# Antibody variants against the molybdopterin synthase sulfur carrier subunit

The target is the molybdopterin synthase sulfur carrier subunit from Erythrobacteraceae.

Target sequence (residues cited without a prefix): MKQGIRIVYLGRLAEVAGKPESEIGSSFGELDWPDILAVLDNHVADGLADAVRDERVKVALNGAVLADRESLVARNGDEVAFLPPVSGG

Starting Fv (heavy chain H: and light chain L:, each numbered sequentially): VH: QVQLVQSGAEVKKPGSSVKVSCKASGGTFSLAEISWVRQAPGQGLEYLGEVLLRSGKANYNKKFKGRVTITADKSTSTAYMELSSLRSEDTAVYYCARRDVEIDDDPDPEVYWGQGTMVTVSS VL: DVVMTQSPLSLPVTLGQPASISCRSSQSLPESSPFNQLNWFQQRPGQSPRRLIYKNSIPDSGVPDRFSGSGSGTDFTLKISRVEAEDVGVYYCMQELEGSQTFGQGTKLEIK

Predicted complex (target, then binder):
């Protein structure tokens, strides 16, 4: 049984979001990168979309880190994870 | 504060087309879904399709697939529904309705309706 | 396609008495949030429709407590605990399943 798109906020991004995850329902069944950013900006938390736009943030789709996050297309049943940069290297 | 204002009433001949507009104003949410629903005189509600305002991606009721085209212009926050090959049975009030995508933690997303556009198809 | 069947189609009710409207879908509707896909709408005479209930049972903003929704799978119910004069109108259930939306035929509620 398919569910919505699950968005997972890791590390500091969970603090910015105010929660560890969100689930998005859309009758269209898929959302792309700009759509996801619009959801974060309009529905989750002030500053979250900007924090995620930081080029150092990685995006994983169903556990696989995307080489080009702007190519993201998430469908119902998918998990999108935002991974902040690792400090202290 | 969100308002949906539809274009005015139309009288059309069978075989022609009609294009109804639905302008959303107020609010800032770009992921609005604009649905189109019609109601023939004395009849119930019938879904035609919907469009995601941001992307222009549309879904259609397959009963009308091939005759209905639903589009969006995000720069003017306006959705359009065009119905072709009009028949007398297409006489109805056409409504647009706005809904936001659902998020499990958000407050109840409001649903806004346009005022309706009467389309009369007669010879 | 999912077909939504309402019962009754006409519902005369005495003021202050309860009313119950049934909606049956031809396919089982999922209960999981956010895709809890059964909605109830009210259309008063001469007005655009208004959503009353979403996700089977959650009342929309500003909806009086006398309205409640219940059900799962294929069988859903809208109840009005005490009918008031302003409740006159037509009530529609509507399913929303993966890019498809279907209304029931409507139930016309009238005061006896």
């Amino acid at each position: 049984m398919k569910q919505g798109i699950r968005i997972v906020y890791l590390g500091r991004l969970a603090e910015v979001a105010g929660k560890p995850e969100s689930e998005i329902g859309s009758s269209f069944g898929e959302l792309d990168w700009p759509d996801i950013l619009a959801v974060l900006d309009n529905h989750v938390a002030d500053g979250l979309a900007d924090a995620v736009r930081d080029e150092r943030v990685k995006v994983a789709l169903n556990g696989a880190v995307l080489a080009d996050r702007e190519s993201l297309v998430a469908r119902n049943g998918d998990e999108v994870a935002f991974l902040p940069p690792v400090s202290g290297g | 504060q969100v308002q949906l204002v539809q274009s005015g009433a139309e009288v059309k001949k069978p075989g022609s087309s009609v294009k109804v507009s639905c302008k959303a104003s107020g609010g800032t949410f770009s992921l609005a879904e604009i649905s189109w629903v019609r109601q023939a005189p004395g009849q119930g509600l019938e879904y035609l399709g919907e469009v995601l305002l941001r992307s222009g991606k549309a879904n259609y009721n397959k009963k009308f697939k091939g005759r209905v085209t639903i589009t969006a212009d995000k720069s003017t926050s306006t959705a359009y529904m065009e119905l072709s090959s009009l028949r007398s049975e297409d006489t109805a009030v056409y409504y647009c309705a706005r809904r936001d995508v659902e998020i499990d933690d958000d407050p109840d997303p409001e649903v806004y309706w346009g005022q309706g556009t009467m389309v009369t198809v007669s010879s | 396609d999912v077909v939504m069947t309402q019962s009754p189609l006409s519902l005369p009710v005495t003021l202050g008495q309860p009313a119950s409207i049934s909606c049956r879908s031809s396919q089982s509707l999922p209960e999981s949030s956010p895709f809890n896909q059964l909605n109830w709408f009210q259309q008063r005479p001469g007005q655009s429709p208004r959503r009353l209930i979403y996700k089977n049972s959650i009342p929309d903003s500003g909806v009086p407590d006398r309205f409640s929704g219940s059900g799962s799978g294929t069988d859903f119910t809208l109840k009005i605990s005490r009918v008031e004069a302003e409740d006159v109108g037509v009530y529609y259930c509507m399913q929303e399943l993966e890019g498809s939306q279907t209304f029931g035929q409507g139930t016309k509620l009238e005061i006896k």

All structures and binding effects described here are computed rather than measured.

## Round 1: H:L31S and H:I103K

With H:L31S and H:I103K, the binder is predicted to end up binding far worse. In the starting design, H:Leu31 rests against Asp35, Ala38 and Val39, and H:Ile103 against His43. The variant cannot be placed reliably, but losing hydrophobic cover for this helix is a plausible cause. The starting design remains the parent.

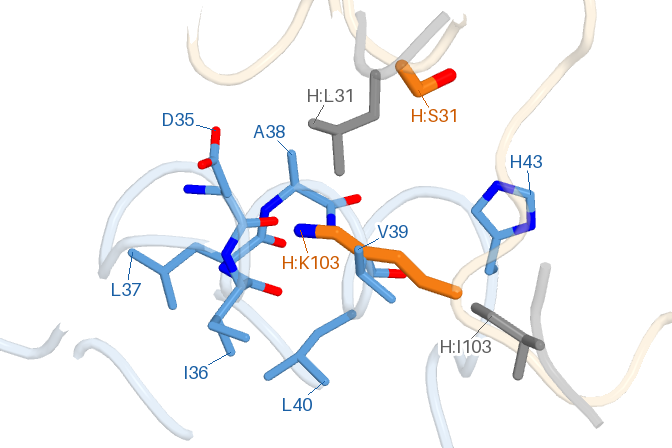
H:L31S and H:I103K laid onto the parent's pose near Val39 and His43, with old side chains gray, new ones orange and target residues blue. Dashes in these pictures mark polar contacts in a single prediction; the description keeps to bonds found in a majority of the models.

## Round 2: H:R54S and H:N59Q

As long as H:R54S and H:N59Q are included, the binder is expected to outbind the parent. H:Ser54 trades arginine's salt bridge with Asp35 and its Pro34 contacts for a hydrogen bond to Asp35, which neighboring H:Ser55 now also bonds. H:Gln59 keeps touching Phe28. Both mutations are carried forward.

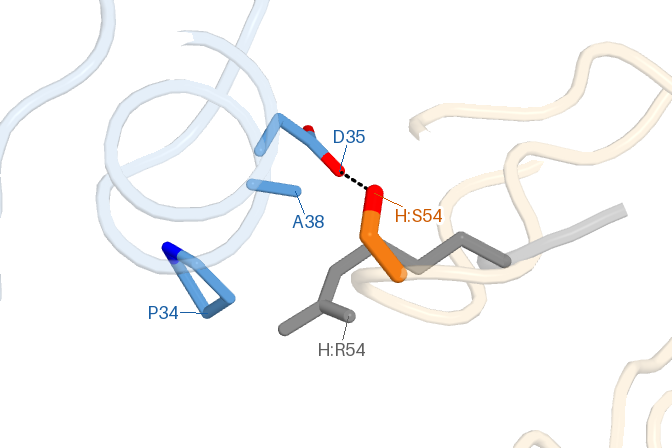
H:R54S beside Pro34, Asp35 and Ala38.

## Round 3: H:F29N

One would expect the H:F29N variant to bind more weakly than the parent. The phenylalanine has no lasting target contact, and asparagine only grazes Asn42. Yet hydrogen bonds from H:Arg99 to Ser27 and H:Asp100 to His43 disappear, suggesting that the ring supports the binding loops from within.

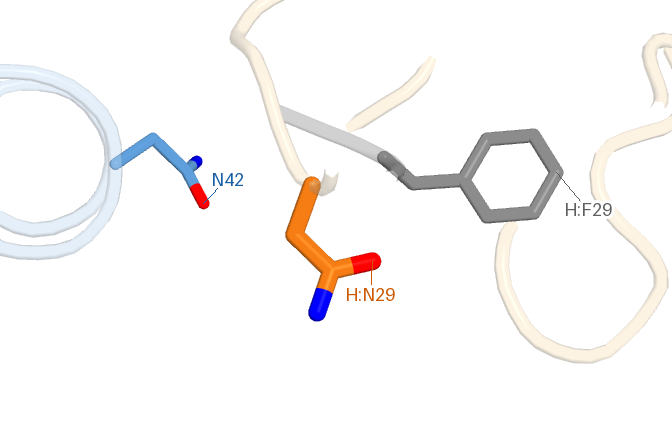
H:F29N near Asn42.

## Round 4: H:E50Y and H:V101L

As for H:E50Y with H:V101L, predicted binding ends up worse. H:Leu101 reaches beyond Ile24 to the target's Ser26, Phe28 and Leu31, but H:Tyr50 retains little of glutamate's contact with Phe28. Hydrogen bonds from H:Glu33 to Ser26 and H:Asp100 to His43 vanish, so the added bulk may displace useful polar pairings.

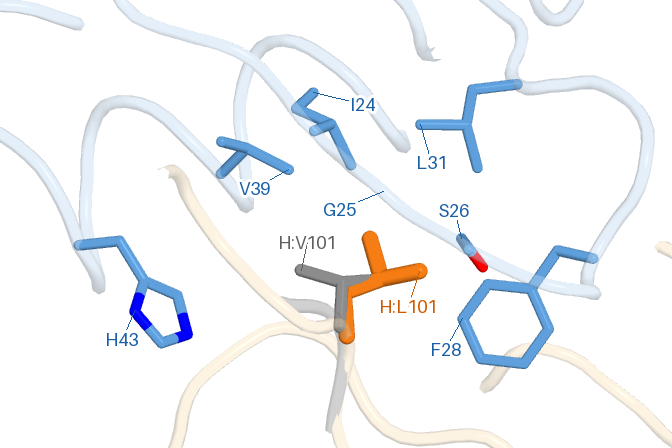
H:V101L among the target's Ile24, Ser26, Phe28 and Leu31.

## Round 5: H:S55L

As long as it carries H:S55L, the binder is predicted to underperform the parent. Serine bonds to Asp35 through both backbone and hydroxyl, whereas leucine lies against Phe28 and Ala38 in a shifted pose. The new nonpolar contacts apparently cannot replace that polar anchor.

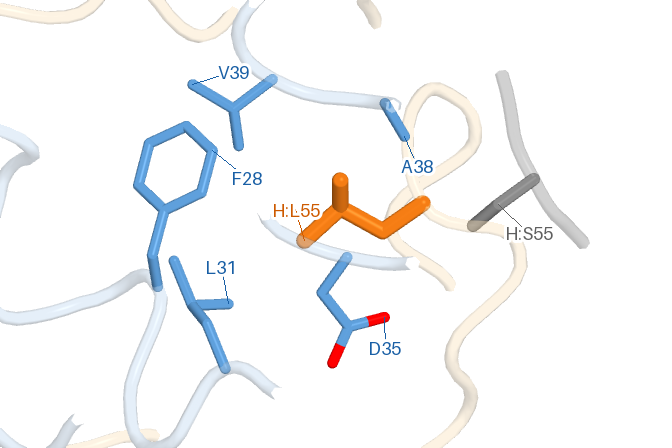
H:S55L near Phe28, Asp35 and Ala38, with the parent laid onto the new pose.

## Round 6: H:S30A and H:D100I

One would expect H:S30A with H:D100I to weaken binding. H:Ala30 meets Asn42 more fully than serine does, but H:Ile100 loses aspartate's hydrogen bond to His43 and finds no stable partner. That loss may dominate, although neither mutation is tested alone.

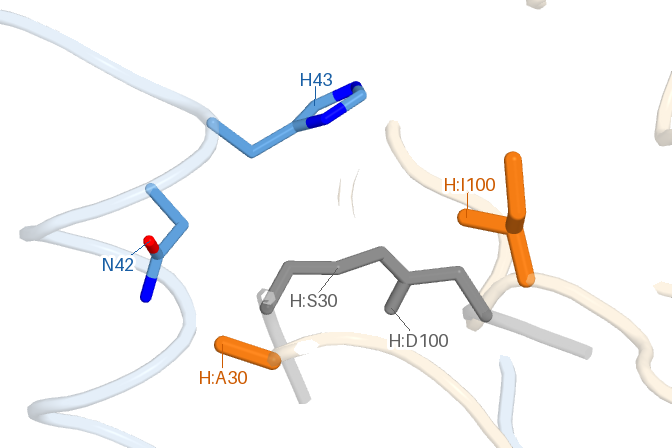
H:S30A and H:D100I beside Asn42 and His43.

## Round 7: H:E33V

As for H:E33V, the modelled binder ends up binding worse. Glutamate hydrogen-bonds to Ser26 and Ser27 in a target loop. Valine, shorter and unable to accept such bonds with its side chain, makes no lasting contact, which probably explains the decline.

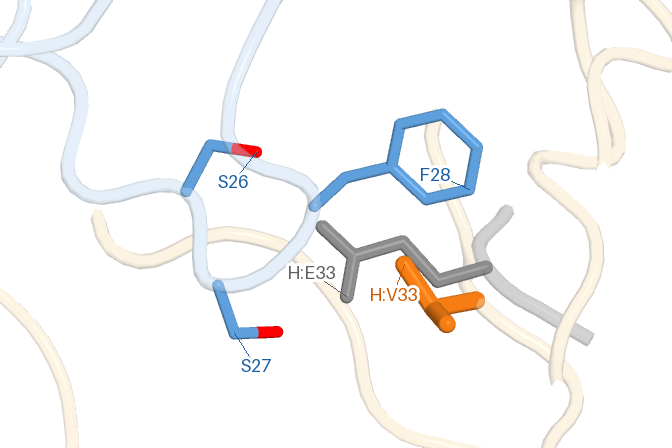
H:E33V beside Ser26, Ser27 and Phe28.

## Round 8: H:Q59N

With H:Q59N included, the binder is predicted to outbind the parent. Asparagine keeps the Phe28 contact and adds a hydrogen bond to that residue's backbone, perhaps because the shorter side chain positions its amide better. This return to the starting residue is carried forward. Only H:R54S now differs from the start, so it earns the credit for round 2.

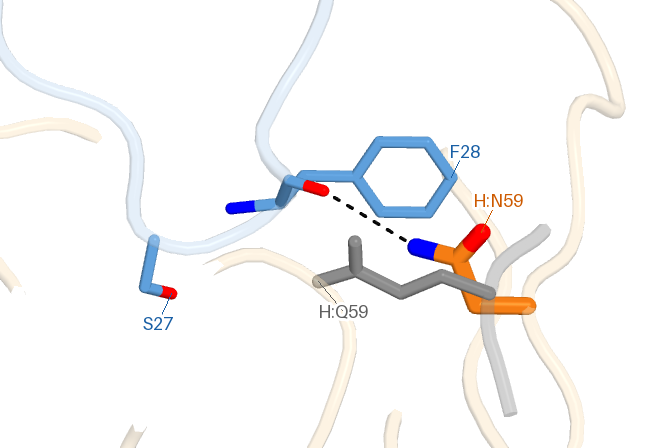
H:Q59N beside Ser27 and Phe28.

## Round 9: L:F35Y and L:N36S

One would expect the variant with L:F35Y and L:N36S to bind more tightly than the parent. The aromatic ring moves from Gly25 and Asn76 to Ser26 and Ser27, while L:Pro34 gains contact with Gly4. Tyrosine may suit the polar serines better. Neither L:Asn36 nor L:Ser36 steadily touches the target, but an effect on loop shape remains possible. Both mutations join the parent.

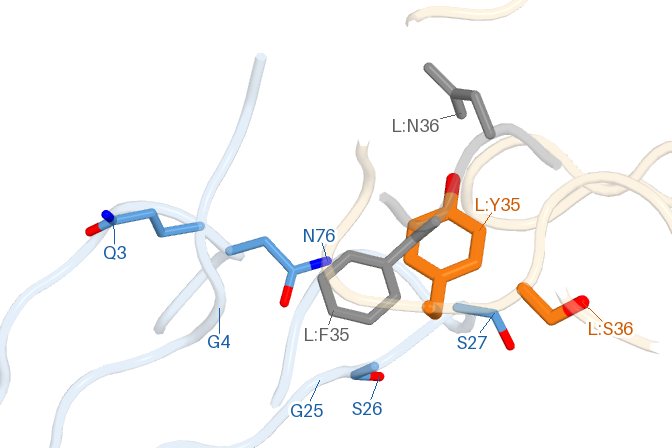
L:F35Y and L:N36S with Gly25, Ser26, Ser27 and Asn76.

## Round 10: H:S55I and H:V101T

As for H:S55I with H:V101T, predicted binding ends up far worse. H:Ile55 abandons Pro34 and the Asp35 hydrogen bonds for Phe28 and Ala38, while H:Thr101 leaves Ile24 and Ser26 for Phe28. The pose shifts, as in round 5, again suggesting that H:Ser55 helps hold the antibody in register.

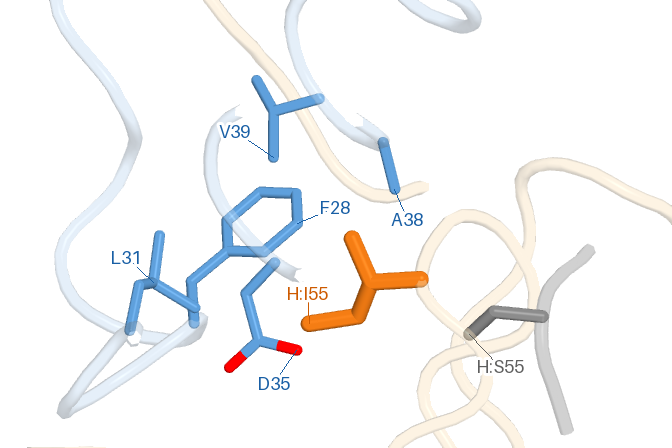
H:S55I near Phe28, Asp35 and Ala38, with the parent laid onto the new pose.

## Round 11: L:S32A and L:P34Y

As long as L:S32A and L:P34Y are present, the binder is expected to fall far below the parent. L:Ala32 merely brushes Met1, where serine has no steady contact. L:Tyr34 keeps proline's contacts with Gln3 and Gly4 and exchanges Asn76 for Lys2 and Gly25. L:Tyr35 loses its packing against Ser26 and L:Glu96 against Ser27, so the larger ring may disturb its neighbors.

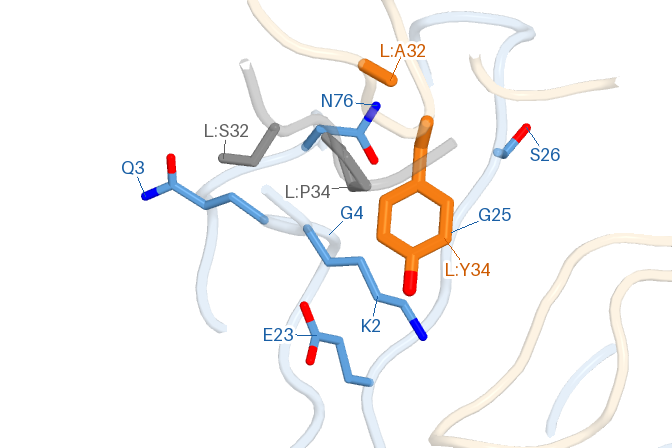
L:S32A and L:P34Y with Lys2, Gln3, Gly4 and Gly25.

## Round 12: H:K57R and L:P34L

One would expect H:K57R with L:P34L to weaken binding greatly. Arginine preserves lysine's Phe28 contact and salt bridges to Glu30 and Asp32. L:Leu34, however, leaves Gln3, Gly4 and Asn76 for Glu23. The contacts point toward the lost proline, though this pair alone cannot assign the cost.

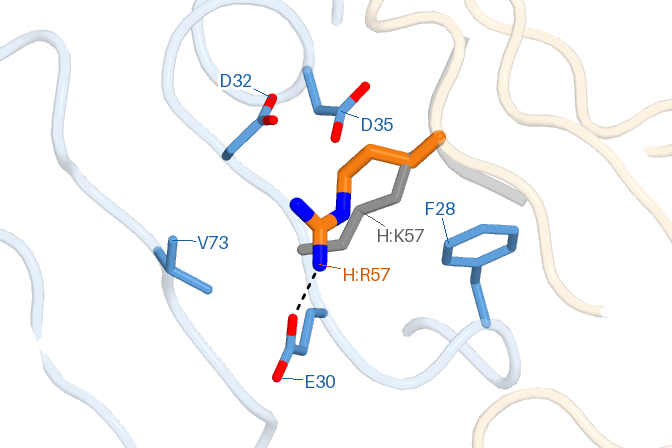
H:K57R beside Phe28, Glu30 and Asp32.

## Round 13: H:L31K and H:S54R

With H:L31K and H:S54R, the binder is predicted to end up binding much worse. The parent's H:Leu31 touches Val39, and its H:Ser54 bonds to Asp35; no dependable pose emerges for the variant. Arginine undoes a favorable mutation, and lysine, like serine in round 1, probably suits the nonpolar helix patch poorly.

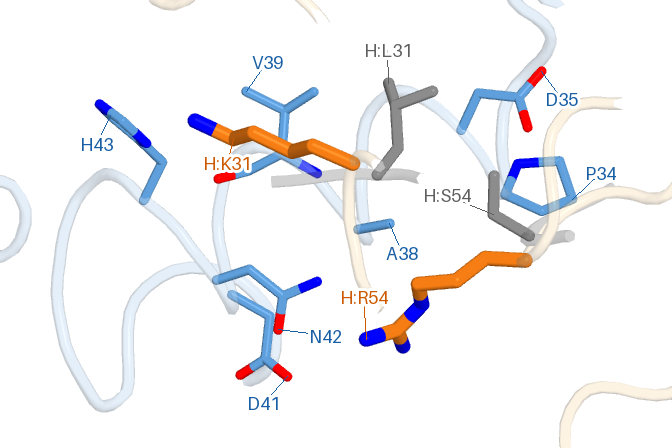
H:L31K and H:S54R laid onto the parent's pose near Asp35, Ala38 and Val39.

## Round 14: L:G99S

As long as L:G99S is included, the binder is predicted to underperform the parent by a wide margin. Serine keeps the backbone hydrogen bond to Ser27 and adds a bond to the Phe28 backbone, while heavy-chain contacts are both gained and lost. These changes do not explain so large a drop; the loop may need glycine's conformational freedom.

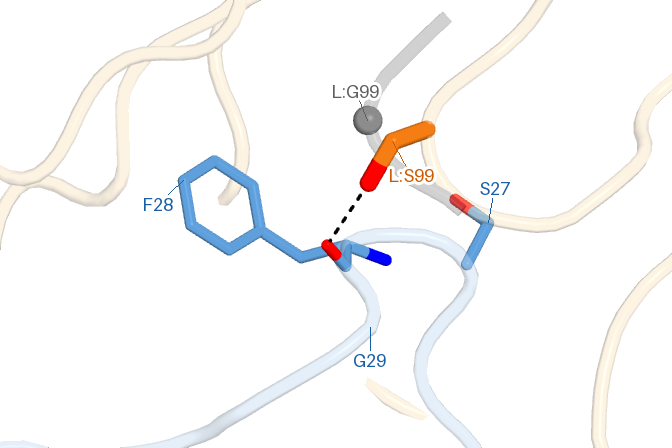
L:G99S beside Ser27, Phe28 and Gly29.

## Round 15: L:P34L

One would expect the L:P34L variant to bind more weakly than the parent. Leucine again exchanges Gln3, Gly4 and Asn76 for Glu23, and H:Glu33 loses its bond to Ser27. The penalty is smaller than in round 12, implying that H:K57R adds a cost there despite its conserved contacts.

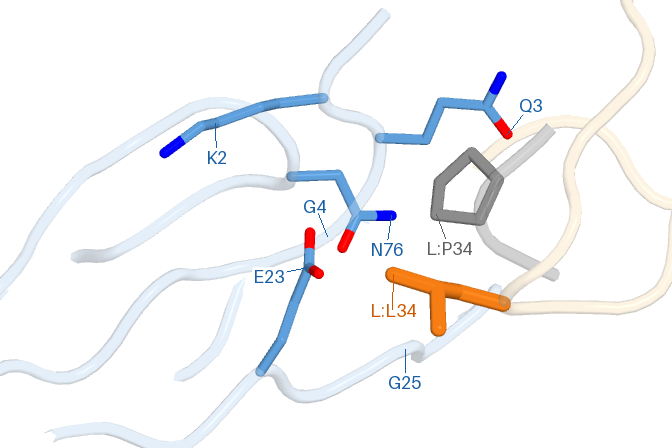
L:P34L with Gln3, Gly4, Glu23 and Asn76.

## Round 16: H:K57R and L:P34Y

As for H:K57R with L:P34Y, computed binding ends up far worse. Arginine keeps Phe28 and Glu30 but loses Asp32, and tyrosine leaves proline's site for Glu23 and Gly25. Every variant lacking L:Pro34 fares worse than its parent, consistent with a need for that compact, rigid ring.

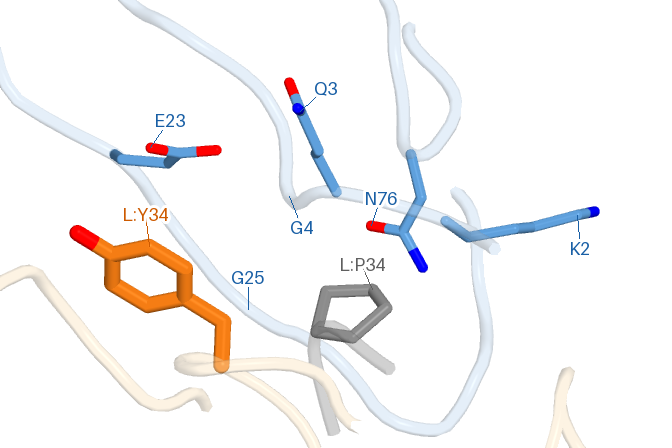
L:P34Y with Gln3, Gly4, Glu23 and Gly25.

## Round 17: L:Y35A

With L:Y35A included, the binder is expected to underperform the parent. Alanine gives up tyrosine's contacts with Ser26 and Ser27 and only skims Asn76. Packing of L:Pro34 against Gly4 and L:Glu96 against Ser27 also goes, suggesting that the ring both covers the target loop and braces nearby residues.

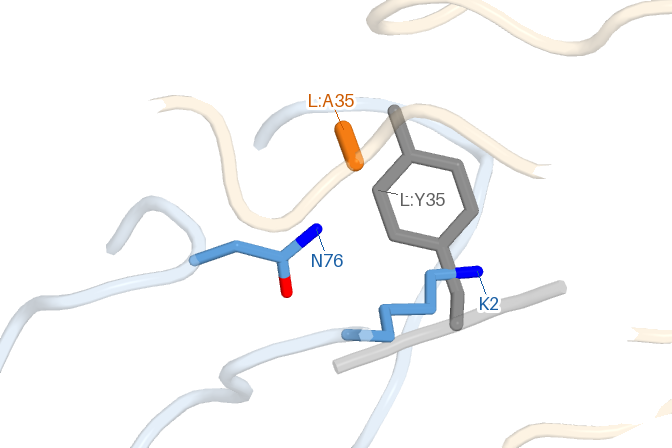
L:Y35A near Lys2 and Asn76, with the parent laid onto the new pose.

## What the predictions favor

The best design is that of round 9, which carries H:R54S, L:F35Y and L:N36S and is predicted to bind far better than the start, with a confidently modelled interface.

Its sequence: VH: QVQLVQSGAEVKKPGSSVKVSCKASGGTFSLAEISWVRQAPGQGLEYLGEVLLSSGKANYNKKFKGRVTITADKSTSTAYMELSSLRSEDTAVYYCARRDVEIDDDPDPEVYWGQGTMVTVSS VL: DVVMTQSPLSLPVTLGQPASISCRSSQSLPESSPYSQLNWFQQRPGQSPRRLIYKNSIPDSGVPDRFSGSGSGTDFTLKISRVEAEDVGVYYCMQELEGSQTFGQGTKLEIK

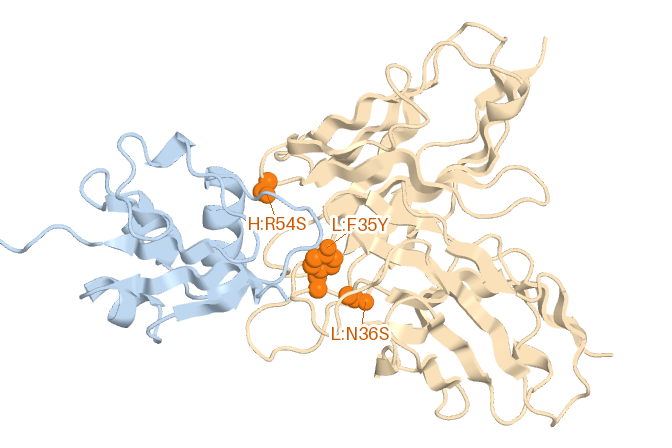
The whole complex, with the target pale blue, the binder pale orange and side chains that differ from the start as orange spheres.

Along the target's helix, the predictions favor small hydrogen-bond donors, H:Ser54 and H:Ser55, facing Asp35, and nonpolar H:Leu31 and H:Ile103 against Val39 and His43. Around the loop from Ser26 to Asp32, they favor a carboxylate at H:Glu33, a short amide at H:Asn59, an aromatic ring at L:Tyr35, and H:Lys57 rather than arginine beside Glu30 and Asp32.

The predictions also favor keeping H:Phe29, L:Pro34 and L:Gly99, which probably shape the binding loops, and, on evidence from paired mutations only, H:Glu50, H:Asp100 and H:Val101. Above all, they argue against replacing polar anchors with hydrophobic side chains, or enlarging a residue merely because it would touch more of the target.